Mutating an antibody Fv against a sigma-70 region 2 domain

The binder covers a mostly helical surface that mixes nonpolar side chains with arginines and a few acidic residues. This surface belongs to an RNA polymerase sigma-70 region 2 domain-containing protein from Actinomycetes, of which the sequence may be just one domain.

Target: MRGKDPGRLSARSNPTLKDRPMLMALAFRMVGSTHDAEDVVQETYARWYAMSPSARAGIKSATAWLVRVAGRICLDHLGSARVRREKYTGEWLP

Starting Fv: VH: QVQLQESGPGLVKPSETLSLTCTVSGGSNDWGKYYYGWIRQPPGKGLEWIGSIAYIGLTDYNPSLKSRVTISVDTSKNQFSLKMNSMTAADTAVYYCARERKPKGKRRYYWNNRPIEYWGQGTLVTVSS VL: QSALTQPPSVSGAPGQRVAISCTGSSAIISANNDVHWYQQLPRTAPKLLIYGNSKRPSGVPDRFSGSQSGTSASLVITGLQPEDEADYFCQSIEVNSLAEVFGTGTKVTVL

Structure prediction before any mutation:
């Protein structure tokens, strides 16, 4: 479960929960299951709150940052899911 | 073996646009698994990341270059490309294309930045009138 | 210029130990993000030398080692060899801009 710090929320340096439905929709489109999409969104926010306050203060758009990070996590998931679901044939494994 | 090869002009006039293409060949190349990047190195100087793209259109650009850089992918040709507008003498450099490895490891608030596993040979681009 | 600072040069005799530091802000180097290292031999493309702070790709000798602590990372070469004469670059990501950042580079000279 991601760590929340409600006492540090601000419009500029802490994303609001209003971004969560949009992030869920984007993640679901990429990974194809609600469970996996929830994991992506949870990790995205976990990374946001793991940043130091000074690093977070340098972010101009929290929404843009969250979208970019969620996309990165989705790509990692897609690579892992494809490898696990296929019988090994050698054609797409390095 | 995955191989990357840059192609494009070696000479560009000031104020013009650089256009480079990287062809990805050999080995298994699943565009959905990897990020593809451009890095440059002025002669005798260090490395500067220009930007990276994933197949789904997710791009990240060096903030200092973002206003004049576009990276794109054409999977039907196994290529990705760099355009850089408004070239100046300061942009003279060797330009490398690259494929970034997908990060491995734990994900919980651990930021796994991607190492660059495969580099092209590089192509010198000179900006001169 | 670069947000990751390395010494411009280090040198050692064959067989000696050299260390290269890589220092940045907590947005670039922290316990939560990895540092990678690249070796660039003269007039060649860089190659991945160390990833994930301390892991060696296949083919990289174990005399190369990496570590990270606080806002600093280190590459150590033990048993220095003439073929180790090269430029070495650290790399990380700045988590607020999501920019990949290379260190300023260190030339290793073998005496």
């Amino acid at each position: 479960m991601r760590g929340k710090d409600p006492g540090r929320l601000s419009a500029r340096s802490n994303p609001t929960l209003k971004d969560r439905p949009m992030l869920m929709a984007l993640a679901f489109r990429m990974v194809g299951s609600t469970h996996d999409a929830e994991d992506v969104v949870q990790e995205t926010y976990a990374r946001w709150y793991a940043m130091s306050p000074s690093a977070r203060a340098g972010i101009k758009s929290a929404t843009a940052w969250l979208v970019r990070v969620a996309g990165r996590i989705c790509l990692d998931h897609l690579g892992s899911a494809r490898v696990r679901r296929e019988k090994y044939t050698g054609e797409w494994l390095p | 073996q995955v191989q990357l090869q840059e192609s494009g002009p070696g000479l560009v006039k000031p104020s013009e646009t650089l256009s480079l293409t990287c062809t990805v060949s050999g080995g298994s190349n699943d565009w959905g698994k990897y990020y593809y990047g451009w890095i440059r190195q002025p002669p005798g100087k260090g490395l500067e990341w220009i930007g990276s793209i994933a197949y789904i259109g997710l791009t990240d650009y060096n903030p200092s270059l973002k206003s004049r850089v576009t990276i794109s992918v054409d999977t039907s040709k196994n290529q990705f490309s760099l355009k850089m507008n408004s070239m100046t003498a300061a942009d003279t450099a060797v330009y490398y294309c690259a494929r970034e490895r997908k990060p491995k490891g734990k994900r919980r608030y651990y930021w796994n930045n991607r190492p660059i596993e495969y580099w092209g040979q590089g192509t010198l681009v000179t900006v001169s009138s | 210029q670069s947000a990751l600072t390395q010494p411009p040069s280090v040198s050692g005799a064959p067989g000696q130990r050299v260390a290269i530091s890589c220092t940045g802000s907590s947005a670039i180097i922290s316990a939560n993000n990895d540092v990678h290292w690249y070796q660039q031999l003269p007039r060649t493309a860089p190659k991945l030398l160390i990833y994930g702070n301390s892991k060696r790709p296949s083919g990289v000798p174990d005399r190369f080692s990496g570590s990270q602590s606080g806002t600093s990372a280190s590459l150590v070469i033990t048993g220095l060899q003439p073929e180790d004469e090269a430029d070495y670059f650290c790399q990380s990501i700045e988590v607020n801009s999501l920019a990949e950042v290379f260190g300023t580079g260190t030339k290793v000279t073998v005496l």

Positions run sequentially along each chain rather than following an antibody numbering scheme. Every structure and effect here comes from computational prediction, not from measurement.

The first mutant combines W to D at VH position 111, I to Y at VL position 93 and N to M at VL position 96. W111, in CDR-H3, lies against target R47 and V69. In CDR-L3, I93 grazes target R72, while N96 meets target A55 and I59. The combination scores below the starting design, and the model cannot place it reliably. Trading a large ring for a small acid may cost nonpolar contact, but no mutation can be singled out.

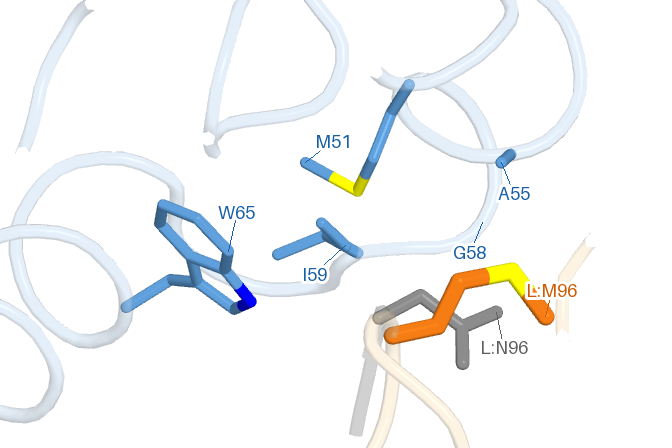
VL N96M near target A55, I59 and W65, with the old side chain gray, the new one orange and target residues blue. Only one of the repeated predictions is pictured each time, with dashes for its possible hydrogen bonds; the discussion ignores those that don't recur across predictions.

Next comes K to Y at VH position 33, in CDR-H1, where the lysine rests on target G79. This is predicted to be tolerated, with no real gain. The binder shifts, Y33 covers target G79 and S80, and VH I56 reaches target Y88, but the salt bridge from VH D30 to target R82 disappears. Gains and losses seem to cancel, so K33 stays.

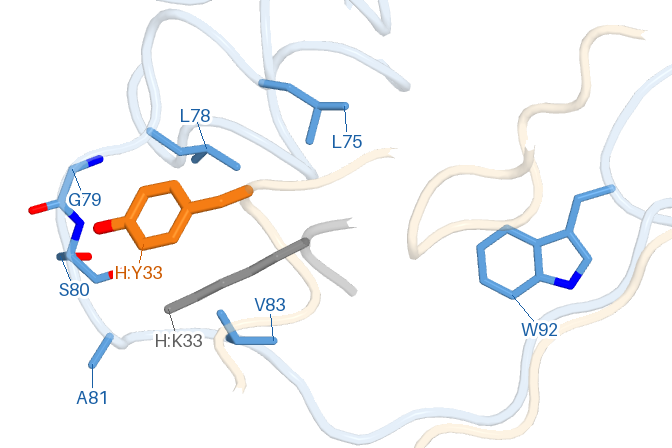
VH K33Y beside target G79 and S80.

VL L98, in CDR-L3, nestles among target W65, R68 and V69 and makes a backbone hydrogen bond to target R72. Changing L to Y at position 98 is predicted to be severely damaging. No dependable pose emerges, though a plausible reading is that a long, rigid ring fits poorly where leucine sits.

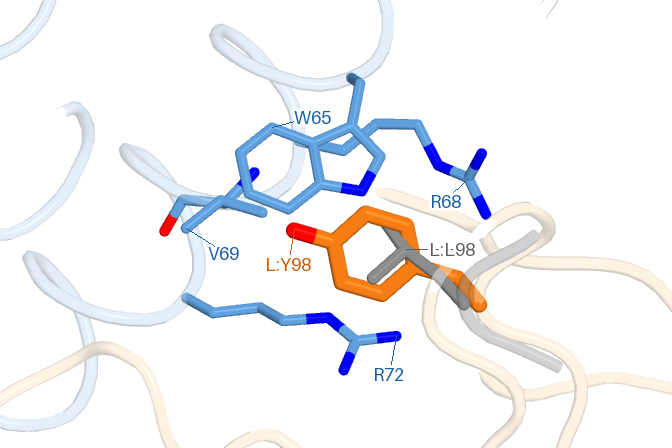
VL L98Y laid onto the earlier pose, with target W65, R68, V69 and R72.

Another mutant carries S to Y at VH position 28, R to L at VH position 108 and S to P at VL position 97. S28 has no lasting target contact, R108 brushes target E43, and the S97 backbone hydrogen-bonds to target R68. It ranks far lower than the starting design, and its placement is uncertain. Proline restricts the backbone and lacks an amide hydrogen, which could disturb CDR-L3, but either VH mutation might be responsible.

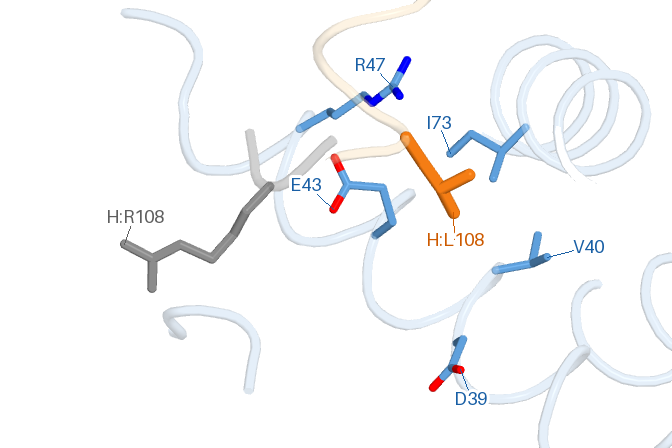
VH R108L laid onto the earlier pose, near target E43 and R47.

In CDR-H2, A to V at VH position 54 enlarges a residue that only skims target L75. The modelled interaction gets much weaker. Without a trustworthy pose the cause is unclear, but there may be no room for a branched side chain.

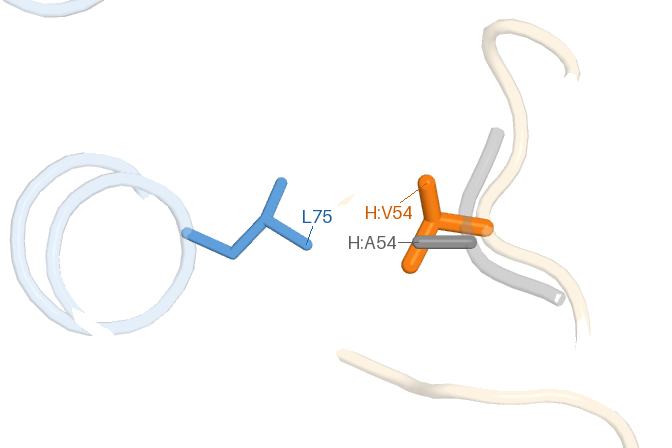
VH A54V laid onto the earlier pose, beside target L75.

Now take G to V at VH position 32, E to G at VH position 117 and N to I at VL position 96. G32, in CDR-H1, lightly touches target L75, E117 makes no consistent contact, and N96 sits on target A55 and I59. Together they are predicted to be advantageous, and all three enter the best design so far. In a shifted pose, V32 meets target L78, I96 adds target G58 to its neighbors, and G117 remains out of contact. VH L58 gains target L75 as VH I56 leaves target M30. Added nonpolar contact is a reasonable explanation, although the credit cannot be divided.

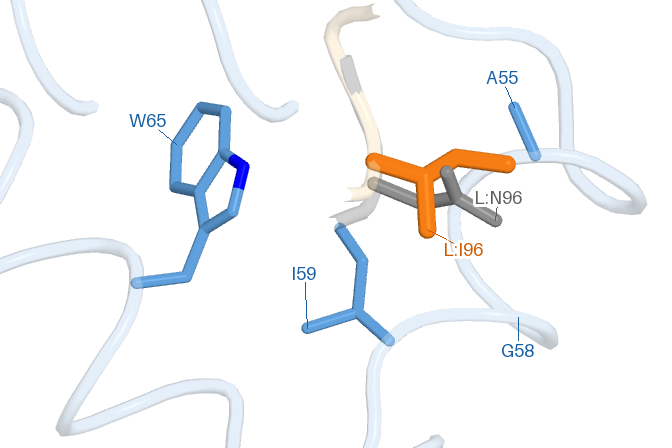
VL N96I with target A55, G58, I59 and W65.

On this background comes Y to T at VH position 109, in CDR-H3. The tyrosine leans on target A46, and its backbone hydrogen-bonds to target E43. The mutant ranks higher and becomes the best design so far. Yet T109 holds no persistent contact with the target, so the contacts do not explain the gain.

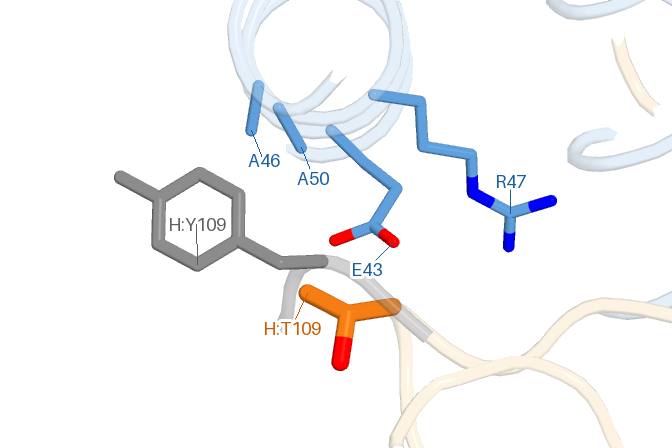
VH Y109T near target E43, A46, R47 and A50.

L to I at VH position 58 moves the branch point of a CDR-H2 side chain that touches target G71 and L75. The mutation is predicted to strengthen binding and is carried forward. I58 keeps only L75, but the binder resettles: VH Y35 hydrogen-bonds to the backbone of target D76, and VH P103 rests against that residue. Contacts from VH K33 to target R82, VH R101 to target W92 and VL L98 to target W65 are lost. The benefit probably comes from the new seating around D76.

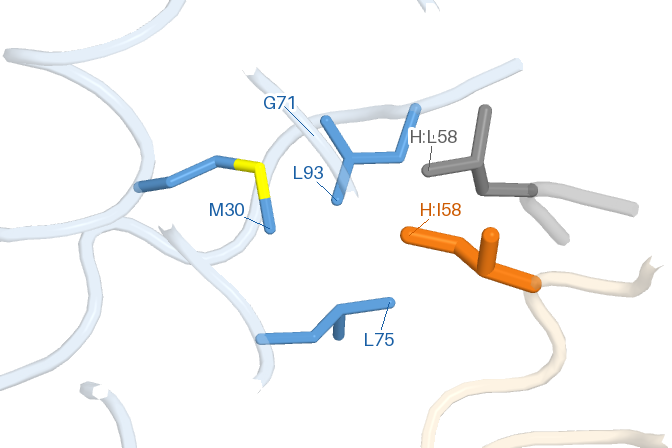
VH L58I with target G71 and L75.

VH R114, in CDR-H3, sits close to target R72, positive beside positive. With R to Y at position 114, the mutant scores far below the best design so far. Y114 hydrogen-bonds to target D76, but the pose moves, VH K102 loses its hydrogen bond to the target L75 backbone, and VH P103 leaves D76. Removing an apparent repulsion seems not to compensate for unsettling the loop.

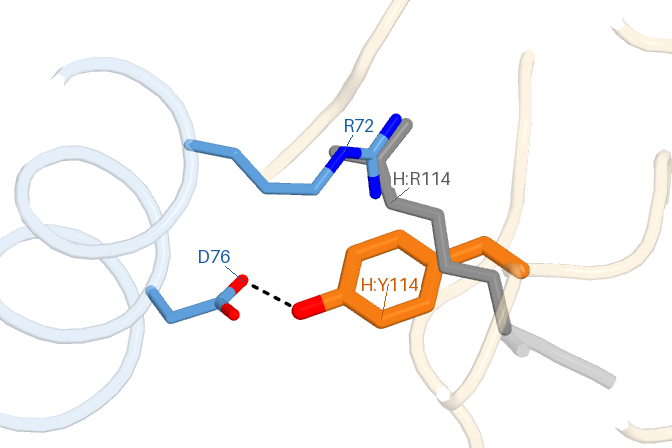
VH R114Y with target R72 and D76.

R to K at VH position 114 keeps the positive charge of the residue beside target R72. The modelled interaction gets weaker. K114 finds no stable partner, and the shifted binder loses the same K102 and P103 contacts, plus that of VH Y110 with target A50, while gaining others at target R82 and W92. Taken with the tyrosine result, this suggests that arginine helps position CDR-H3 through more than charge alone.

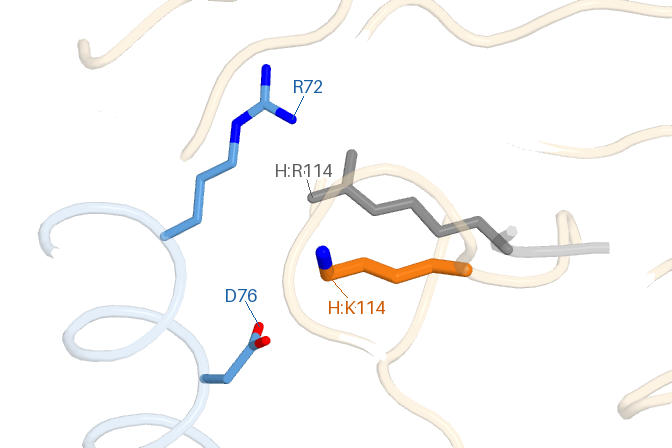
VH R114K with target R72 and D76.

S to T at VL position 97 adds a methyl group to the residue whose backbone bonds to target R68. The mutant ranks about level, and serine is retained. T97 keeps the bond, presumably because it does not depend on the side chain. VH K102 loses its hydrogen bond to target L75, so that bond alone appears dispensable.

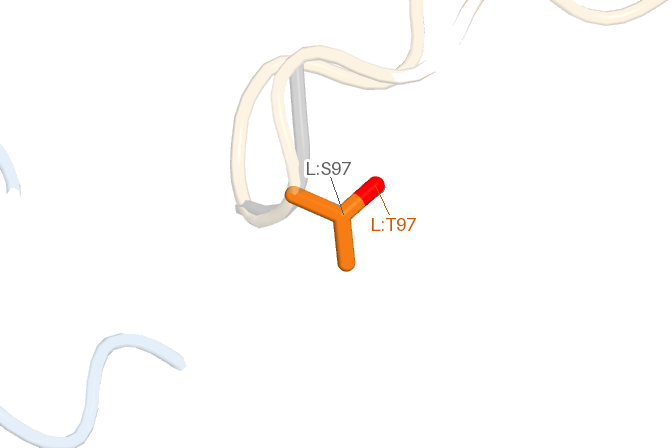
VL S97T, with no target residue near enough to draw.

VH W111 now spans target R47, W65 and V69. Changing W to Q at position 111 is predicted to weaken binding. Of these neighbors Q111 keeps only R47, and new hydrogen bonds from VH N112 to target R47 and R72 do not make up the difference. The patch probably needs a broad nonpolar surface, which the aspartate tried earlier also lacks.

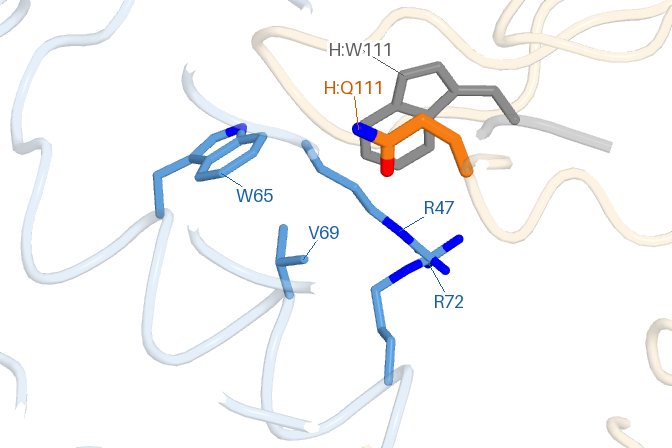
VH W111Q with target R47, W65 and V69.

Consider I to Y at VH position 56, a CDR-H2 residue lying against target L75. This mutant ranks much lower. Y56 touches target L78 and Y88 as well as L75, but VH Y35, K102 and P103 all lose contacts at target L75 and D76. The larger ring likely gains its reach at the expense of its neighbors' fit.

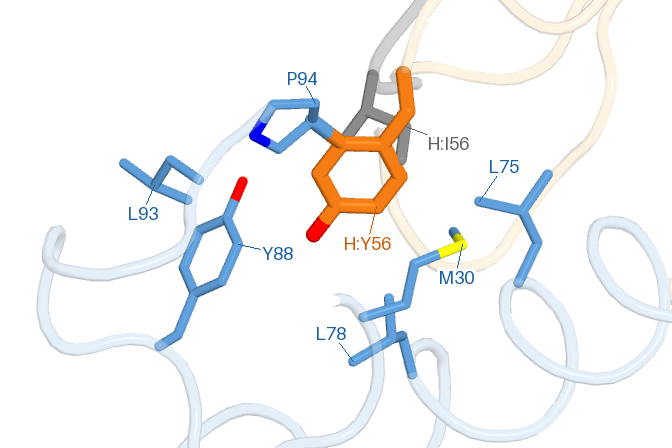
VH I56Y among target L75, L78 and Y88.

K to E at VH position 102 reverses the charge of a CDR-H3 residue that bonds to the target L75 backbone and lies along target D76. The mutation is predicted to be highly damaging. E102 loses regular contact, and VH Y35 and P103 come away from D76 as the binder slides into contacts with target M30, G71 and R72. Repulsion between glutamate and D76 is a likely cause.

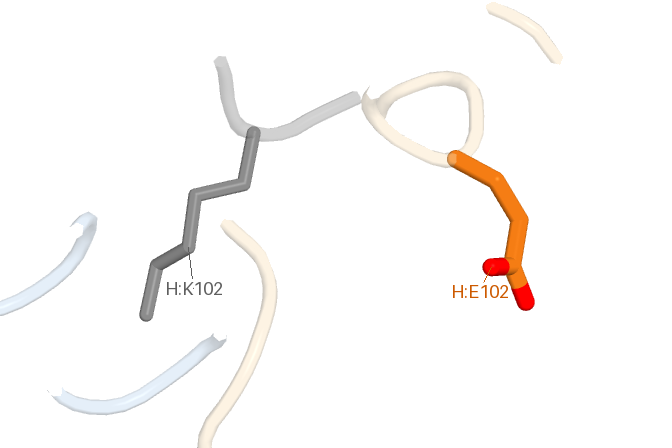
VH K102E, with the old binder laid onto the new pose and no target residue near enough to draw.

A further mutant joins I to F at VH position 58, Y to K at VH position 110 and L to Y at VL position 98. I58 touches target L75, Y110 covers target R47 and A50 with a backbone bond to R47, and L98 contacts target R68 and V69. It scores far below the best design so far. In an altered pose, F58 spreads over target R68, G71, R72 and L75, Y98 hydrogen-bonds to target R47, and K110 hardly reaches R47. VH Y35 and K102 lose their bonds to the target backbone, and VH W111 exchanges target V69 for M51. Y98 fared badly alone and is a suspect, but the other mutations may contribute.

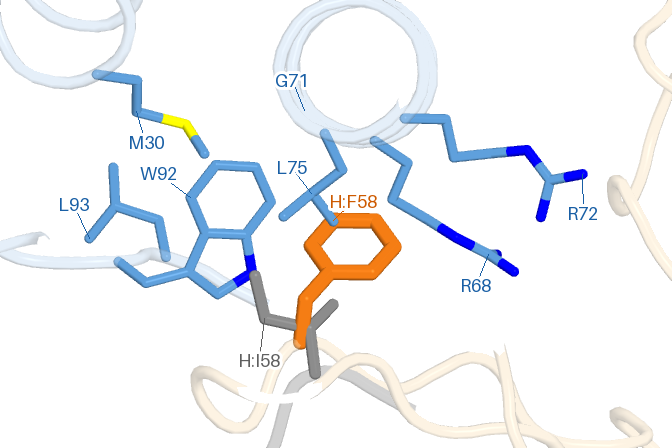
VH I58F with target R68, G71, R72 and L75.

The best design overall ranks far higher than the start and has a confidently predicted interface. It carries VH G32V, L58I, Y109T and E117G, together with VL N96I.

Final Fv: VH: QVQLQESGPGLVKPSETLSLTCTVSGGSNDWVKYYYGWIRQPPGKGLEWIGSIAYIGITDYNPSLKSRVTISVDTSKNQFSLKMNSMTAADTAVYYCARERKPKGKRRTYWNNRPIGYWGQGTLVTVSS VL: QSALTQPPSVSGAPGQRVAISCTGSSAIISANNDVHWYQQLPRTAPKLLIYGNSKRPSGVPDRFSGSQSGTSASLVITGLQPEDEADYFCQSIEVISLAEVFGTGTKVTVL

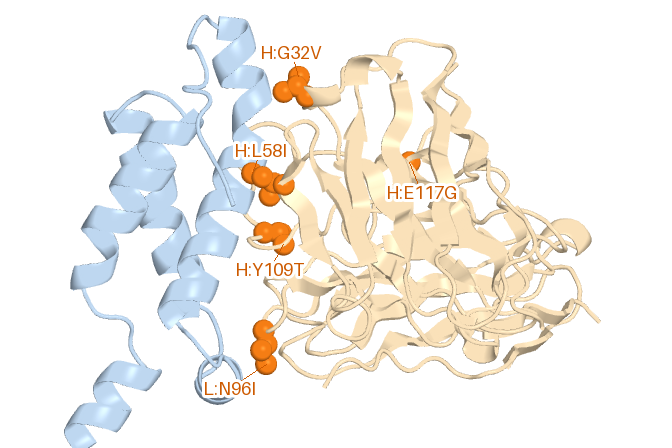
The final complex, with the target pale blue, the binder pale orange and side chains that differ from the start as orange spheres.

The predictions favor compact nonpolar side chains around target L75: alanine at VH 54 and isoleucine at VH 56 and 58. Near target D76 they favor keeping VH Y35 for hydrogen bonding, P103 for close contact and a positive K102, with arginine at VH 114 despite nearby target R72. The patch formed by target R47, W65 and V69 suits the broad ring of VH W111, flanked by Y110, while VH 109 does better with threonine than tyrosine.

VL L98 suits target R68 and V69, and VL 97 accepts serine or threonine while its backbone bonds to R68. VH D60, paired with that arginine, is never varied, and the support for VH V32 and VL I96 comes only from a combined mutant. The predictions argue against extra bulk at VH 54, VH 56 or VL 98, a smaller polar residue at VH 111, an acid at VH 102, and new contacts gained at the cost of the fit around target L75 and D76.